# Fitting a minibinder to a DUF6950 protein

Let us begin with a tryptophan. It sat in a loop of our target, a DUF6950 domain-containing protein, and both helices of a 65-residue minibinder leaned against it. Every structure and every effect on binding described here came from computation, not from experiment.

Here is the target: MADPDWSHHCGDLWRAHVLAATGRDICDIVGPSPRRARDWVAMMRRLGVRDMAGVIAAVHGLAIDTRRARRGDIVQIGWAIGVCRGELAEFYGGVMVPAKRTERAWQLQTLLHILPFRSNNSLPALH

And here is the starting binder: MIVLDEEDLEVFERAFREYLELAREWARRHGFRGEKLERRVSLIMKHFIPDYFLPILAEARRRRA

Modelled complex:
Amino acid sequence: MADPDWSHHCGDLWRAHVLAATGRDICDIVGPSPRRARDWVAMMRRLGVRDMAGVIAAVHGLAIDTRRARRGDIVQIGWAIGVCRGELAEFYGGVMVPAKRTERAWQLQTLLHILPFRSNNSLPALH
Amino acid sequence: MIVLDEEDLEVFERAFREYLELAREWARRHGFRGEKLERRVSLIMKHFIPDYFLPILAEARRRRA
């Protein structure tokens, strides 16, 4: 298996969607957009998580029941990150999956204030 | 826009398991172990749709046509 093309990933859809819908850039919350595998590893270590579901939860909080996902909410199937559009959910490349087949969901409008543990600790920890 | 029907979702699940095993083999071969292995595999899997699934889906749909 060849090395992945790190310039193409489902996180770009998530970032673009949140920015368009809320005006907030998730990279201001979780750190600069990673370009290399080591950048992603550093971000995950910084957040104390081990996968993309953990990264999403660091931004949007606890997962909700997928049956309660509304238009604009963030969804996941098989580790792919997508956006609920109603009865369908959109994933990278315009791949549309029935929303009922998604496995996890998070509320779009929940945007956690992630404590900057690298450089400024004057804000209280969320946990 | 590519709306996945039930046959397409079966292809998705099968391809996902295949790619996950390929990613694990690659990471082990390159010396990743334990938590480092989990993180590296998770990162590889972010590329599943564009790099593995879409070509396989296109071929599977051609064979059904």
């Amino acid at each position: 298996m060849a090395d992945p093309d790190w310039s193409h990933h489902c996180g770009d859809l998530w970032r673009a969607h949140v920015l368009a819908a809320t005006g907030r850039d998730i990279c201001d919350i979780v750190g600069p957009s990673p370009r290399r595998a080591r950048d992603w590893v550093a971000m995950m270590r910084r957040l104390g998580v081990r996968d993309m579901a953990g990264v999403i939860a660091a931004v949007h909080g606890l997962a909700i029941d997928t049956r309660r996902a509304r238009r604009g909410d963030i969804v996941q199937i098989g580790w792919a990150i997508g956006v609920c559009r109603g009865e369908l959910a959109e994933f990278y490349g315009g791949v549309m999956v029935p929303a009922k087949r998604t496995e996890r969901a998070w509320q779009l409008q929940t945007l956690l204030h992630i404590l900057p543990f690298r450089s400024n600790n004057s804000l209280p920890a969320l946990h | 826009m590519i709306v996945l029907d039930e046959e397409d979702l079966e292809v998705f699940e099968r391809a996902f398991r295949e790619y996950l095993e390929l990613a694990r083999e690659w990471a082990r071969r390159h010396g990743f172990r334990g938590e480092k292995l989990e993180r590296r595999v998770s990162l590889i899997m972010k590329h599943f749709i564009p790099d593995y699934f879409l070509p396989i889906l296109a071929e599977a749909r051609r064979r059904r046509a």

That tryptophan was the target's W79. Elsewhere, the binder's opening residues ran alongside a target strand, making backbone hydrogen bonds to G94 and M96. Its first helix touched target I77, G78 and R101, while its second crossed a surface that included W6, H9, W40 and R45. We will compare each candidate with the current lead, which at first was this starting design.

## K46L

With K46L applied, predicted binding to the target was greatly enhanced. The lysine, in the binder's second helix, had hydrogen-bonded to target H9 and rested against H9, W40 and M52. Leucine gave up that bond and settled against target W6, C10 and M52. Enclosing a charge among such largely nonpolar neighbours is costly, so we can infer that leucine suited them better. This candidate became the current lead.

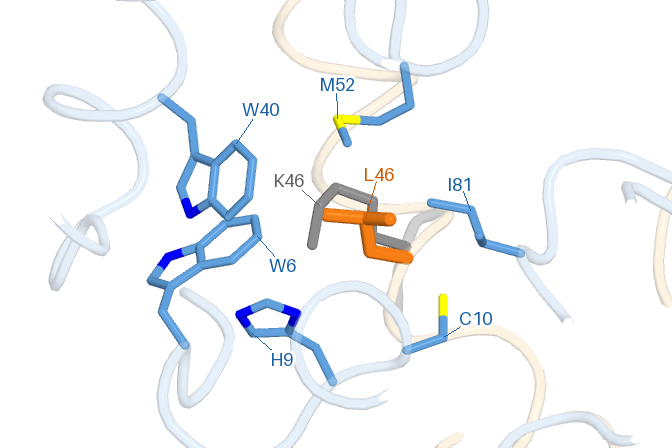
K46L, with the old side chain in gray, the new one in orange, and target W6, H9, C10, W40, M52 and I81 in blue. Throughout, dashed lines are the polar contacts of just the one model drawn; the text goes by what most predictions agree on, which may be fewer bonds.

## K36D

Given K36D, the binder was predicted to bind the target better. This second-helix lysine had no steady partner on the target, whereas aspartate formed a salt bridge with target R45. The new charge pairing probably explained the gain, which came even though binder L9 slipped off target V97. K36D joined K46L in the current lead.

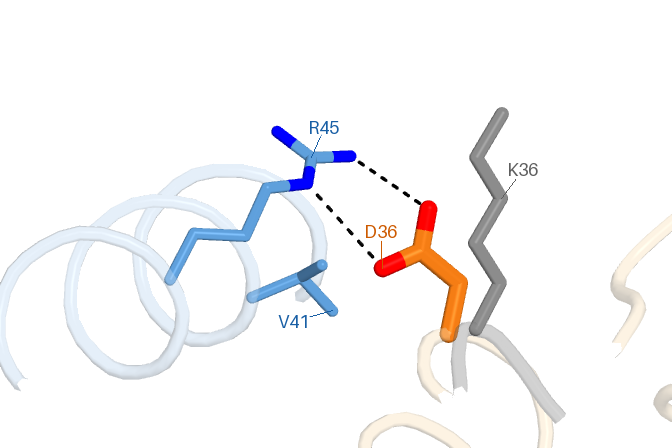
K36D beside target V41 and R45.

## Y19L+L46F

With Y19L+L46F introduced, the computed affinity fell sharply. In the first helix, leucine 19 lost the tyrosine's contact with target M1, and binder W26 let go of that residue too. Phenylalanine 46 touched target H9, C10, W40, M52 and I81, but touching is not the same as fitting. The ring may have been too bulky, although we cannot divide the blame between the substitutions. Neither was kept.

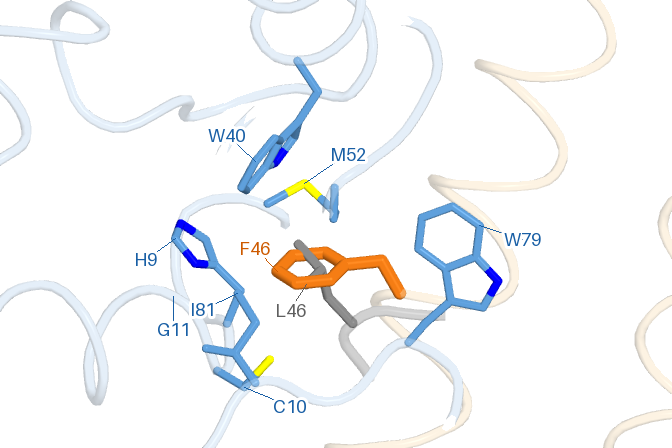
L46F among target H9, C10, W40, M52 and I81.

## R39W+H47T

For R39W+H47T, the modelled consequence for complex formation was a large loss. Both positions lay in the second helix. Tryptophan 39 stayed against target V41, R45 and R50, but lost the arginine's contact with M44 and hydrogen-bonded to the backbone of R50 rather than V49. Threonine 47 retained only target P4, giving up H9 and the histidine's bonds to the backbone of D5 and H8. Either change could have hurt, and the current lead stood.

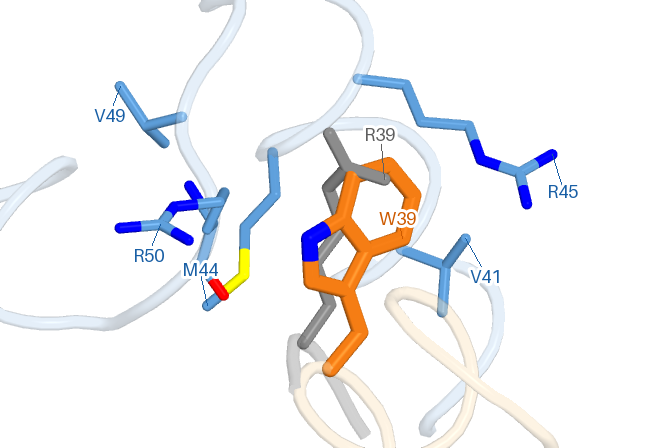
R39W with target V41, M44, R45, V49 and R50.

## L22T+A23V

On L22T+A23V, the computed verdict was roughly neutral for binding. In the first helix, position 22 only grazed target M1 before and after, while valine 23 leaned on it as alanine had. Neither side chain found a new partner, which may be why so little happened. The pair was not carried forward.

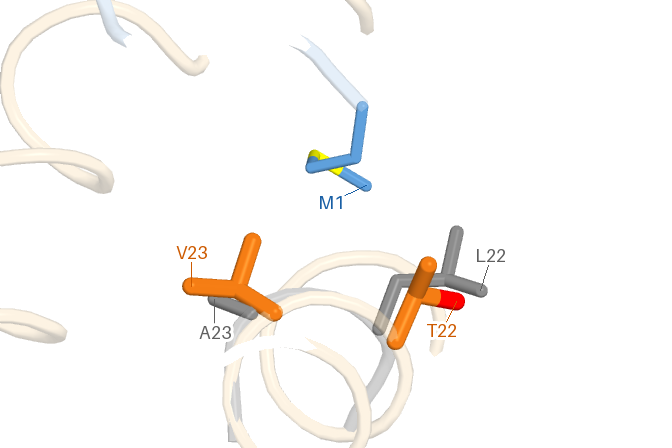
L22T and A23V near target M1.

## Y19W

With Y19W, the binder was expected to bind about as tightly. The larger ring made no lasting contact with target M1, and binder W26 lost its hydrogen bond to that residue's backbone. Binder E13 also lost a salt bridge to target R101. Apparently these contacts contributed little, and the current lead kept its tyrosine.

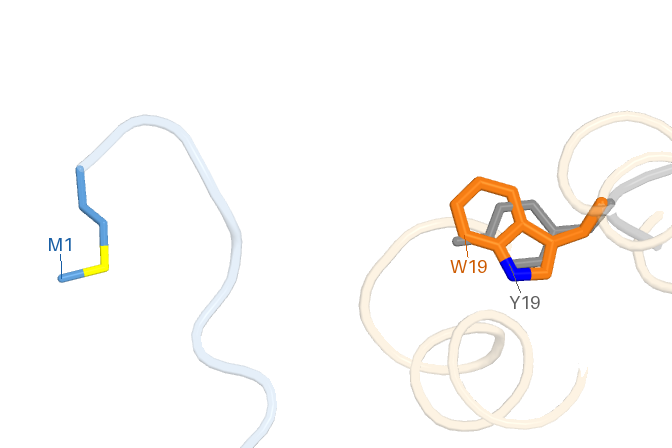
Y19W and target M1.

## R40K+L54F

With R40K+L54F applied, predicted binding was essentially maintained. In the second helix, arginine 40 had formed a salt bridge with target D3 and touched A37; lysine merely brushed them. Further along, phenylalanine 54 lay against target Y92 and V95, where leucine had hardly reached V95. A loss and a gain may have cancelled, or neither may have mattered. Both substitutions were left behind.

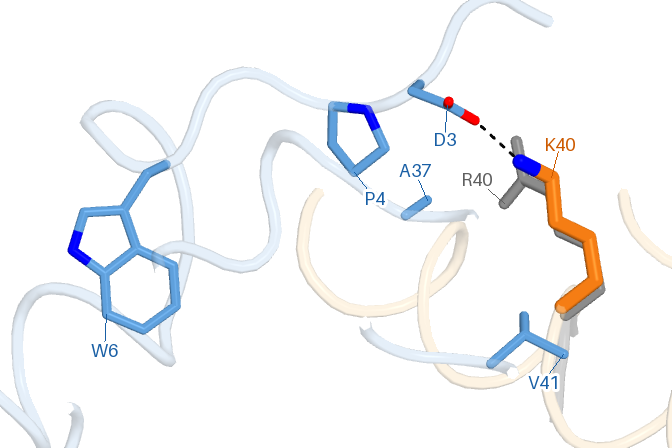
R40K near target D3, P4, W6, A37 and V41.

## F16Q+L43G

Once given F16Q+L43G, the binder was predicted to hold the target better. Glutamine 16, in the first helix, preserved the phenylalanine's contacts with target G78 and W79 and added a hydrogen bond to the W79 backbone. In the second helix, leucine 43 had pressed against target W6, W40 and M44, while glycine only skimmed the last two. Meanwhile, binder F32 and D36 gained contact with target V41.

The new bond may have helped, or removing a side chain may have let the helix settle differently; no candidate separated these possibilities. Both substitutions entered the current lead.

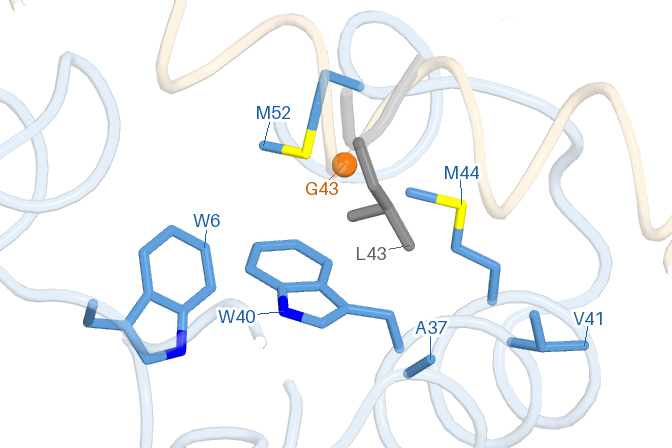
L43G facing target W6, W40, V41 and M44.

## L20Y

With L20Y introduced, the modelled affinity held about steady. Tyrosine rested on target W79 just as leucine had, suggesting that this first-helix position accepted either shape. Notice that extra hydrogen bonds, from binder Q16 and W26 to the target backbone, brought no clear benefit. Leucine stayed.

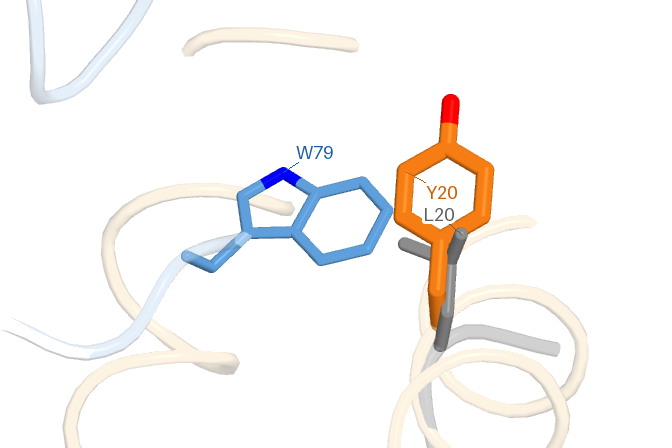
L20Y next to target W79.

## V3L+R39E

The predicted consequence of V3L+R39E for complex formation was a loss. Leucine 3, in the opening segment, touched target L88 and M96 as valine had. Glutamate 39 replaced a like-charge encounter with target R45 by a salt bridge, which sounds attractive. Yet it lost the arginine's contact with target R50 and its hydrogen bond to the V49 backbone. Perhaps that reach mattered more than charge, though R39E was never tested alone. The current lead was unchanged.

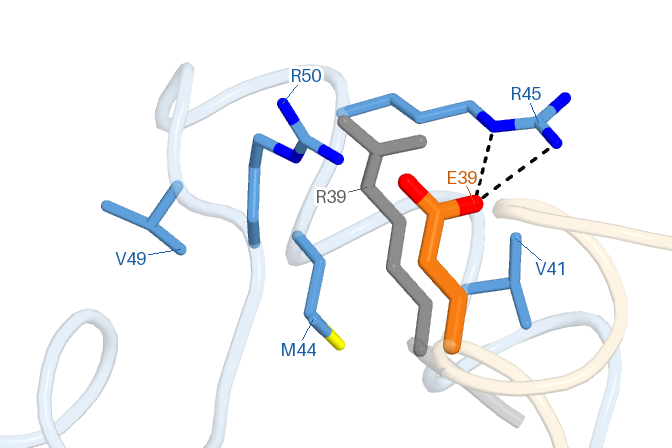
R39E alongside target V41, M44, R45, V49 and R50.

## L9K

For L9K, the computed verdict was destabilizing for binding. Leucine, early in the first helix, had lain against target V97 and R101. Lysine touched target P98 instead and brought its positive charge close to R101, whose salt bridge with binder E13 disappeared. Repulsion is a plausible explanation, and the current lead retained leucine.

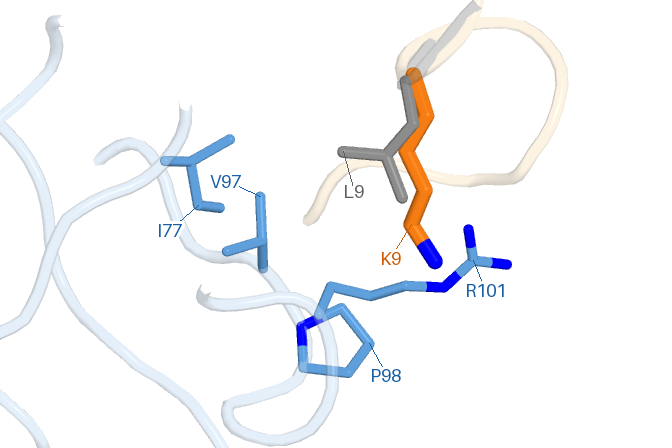
L9K with target I77, V97, P98 and R101.

## S42R

With S42R, the binder was expected to bind far less tightly. The small second-helix serine had touched target D51 and hydrogen-bonded to the backbone of M52. Arginine lost that bond and extended to target W79, while binder L20 lost its own contact with that tryptophan. Binder R39 and I49 also parted from target R50 and F91, respectively. The long side chain probably crowded a close-fitting spot, and it was not adopted.

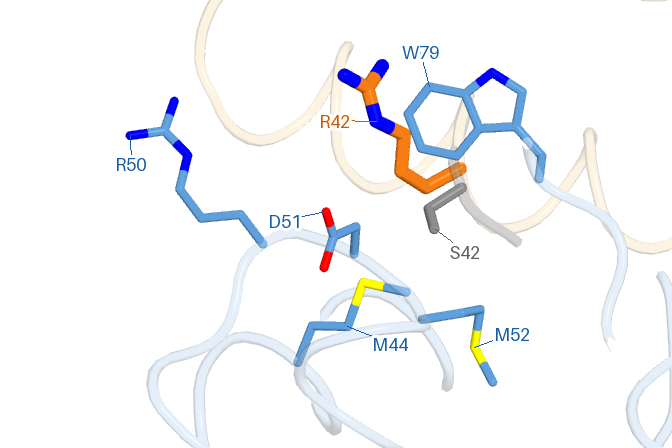
S42R among target M44, R50, D51, M52 and W79.

## M1Y

With M1Y applied to the binder, modelled binding was more or less maintained. Tyrosine kept the methionine's contact with target M96 and added G94. A chain end usually has room to adjust, which might explain the tolerance. Methionine remained in the current lead.

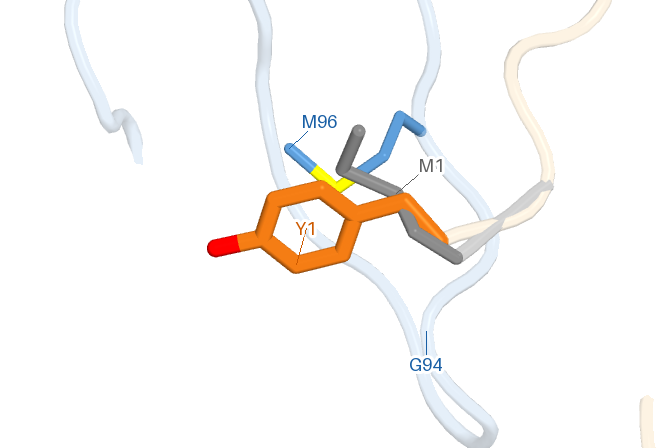
Binder M1Y beside target G94 and M96.

## V3H

Given V3H, the binder was predicted to bind much as before. Histidine held on to target M96 but lost L88, while binder M1 and I2 picked up target G94 and V95, respectively. This segment may have relied more on backbone pairing than on particular side chains. The substitution went no further.

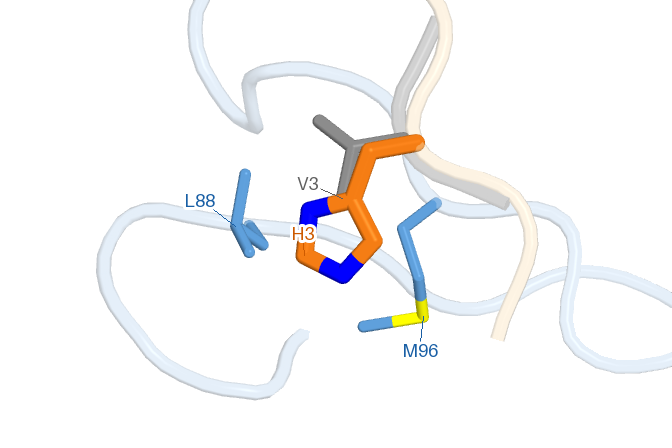
V3H near target L88 and M96.

## E13W

With E13W introduced, the computed affinity stayed roughly level. This first-helix position traded its salt bridge with target R101 for contacts with I77, G78 and E103, and binder L9 lost target V97. The ring may have compensated, but recall that the same bridge vanished with Y19W at no clear cost. The current lead kept glutamate.

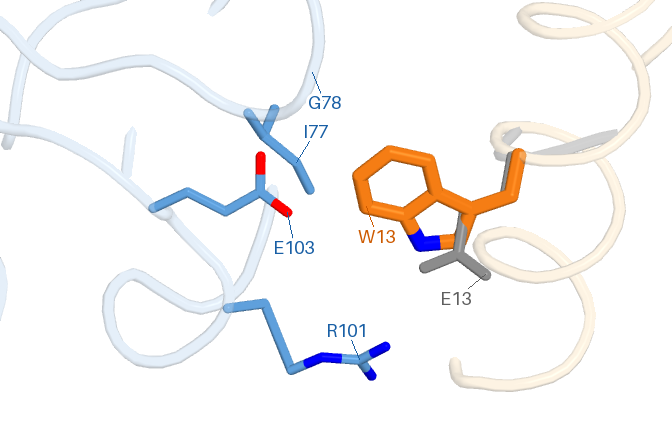
E13W with target I77, G78, R101 and E103.

## R39Y+H47L

R39Y+H47L made no clear difference to predicted complex formation. Tyrosine 39 reproduced the arginine's contacts with target V41, M44, R45 and R50, along with the hydrogen bond to the V49 backbone. Leucine 47 kept target P4 and H9 and added W6. Preserving these contacts may be what set this pair apart from R39W+H47T. Elsewhere, binder Q16 lost its bond to target W79, while W26 and S42 gained hydrogen bonds to the target. The current lead stood.

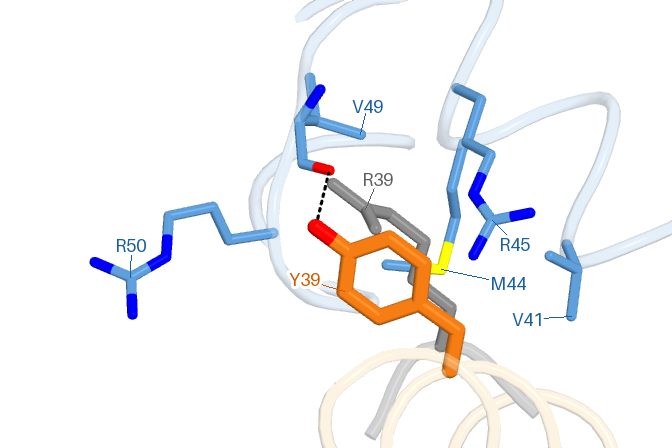
R39Y against target V41, M44, R45, V49 and R50.

## Q16R

With Q16R, the binder was expected to bind less tightly. Glutamine had nestled against target G78 and W79 and bonded to the W79 backbone, whereas arginine scarcely met either residue. Binder S42 also lost its hold on target D51 and M52. A poorer fit at the loop may thus have disturbed the second helix too. Glutamine was retained.

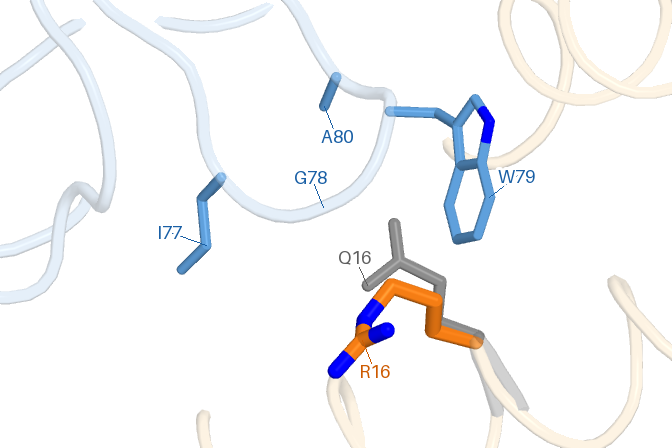
Q16R beside target I77, G78, W79 and A80.

## The resulting design

The best design overall carried F16Q+K36D+L43G+K46L. It was predicted to bind far better than the start, and its interface was modelled with confidence.

Here is its sequence: MIVLDEEDLEVFERAQREYLELAREWARRHGFRGEDLERRVSGIMLHFIPDYFLPILAEARRRRA

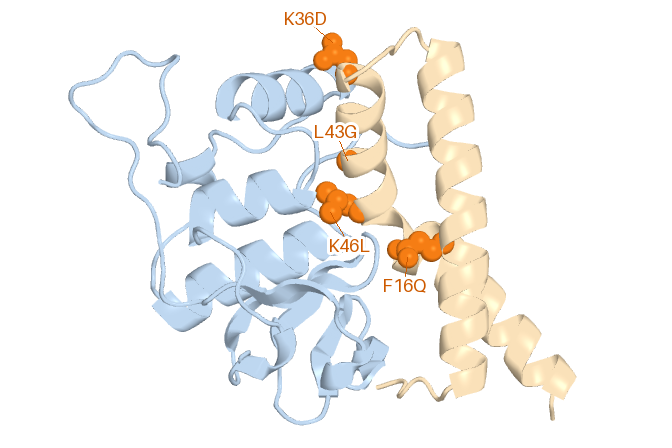
The whole final complex, with the target in pale blue, the binder in pale orange and the side chains that differ from the start as orange spheres.

## What this target wants from a binder

So what should we take away? In the binder's second helix, the predictions favored a medium-sized nonpolar side chain at 46, against target H9, W40 and M52, and an acidic one at 36, opposite target R45. They strongly preferred serine to arginine at 42, where the small residue bonded to the target backbone. Paired substitutions suggested, less firmly, that position 39 should reach the backbone of target V49, as arginine and tyrosine did, and that 47 should cover target P4 and H9, as histidine and leucine did.

In the first helix, the predictions favored leucine over lysine at 9, beside target R101. They also favored glutamine at 16, against our tryptophan W79, although its advantage over phenylalanine appeared only together with glycine at 43. The opening segment paired with the target's strand through its backbone and tolerated the side chains tried singly there.

The choices to avoid, on these predictions, were lysine at binder position 9 or 46 and arginine at 16 or 42, with suspicion also falling on a bulky ring at 46. Aromatic substitutions at 1, 13, 19 and 20 brought no clear predicted gain, even when they added contacts. What seemed to count was matching each side chain's size and charge to its own patch of the target.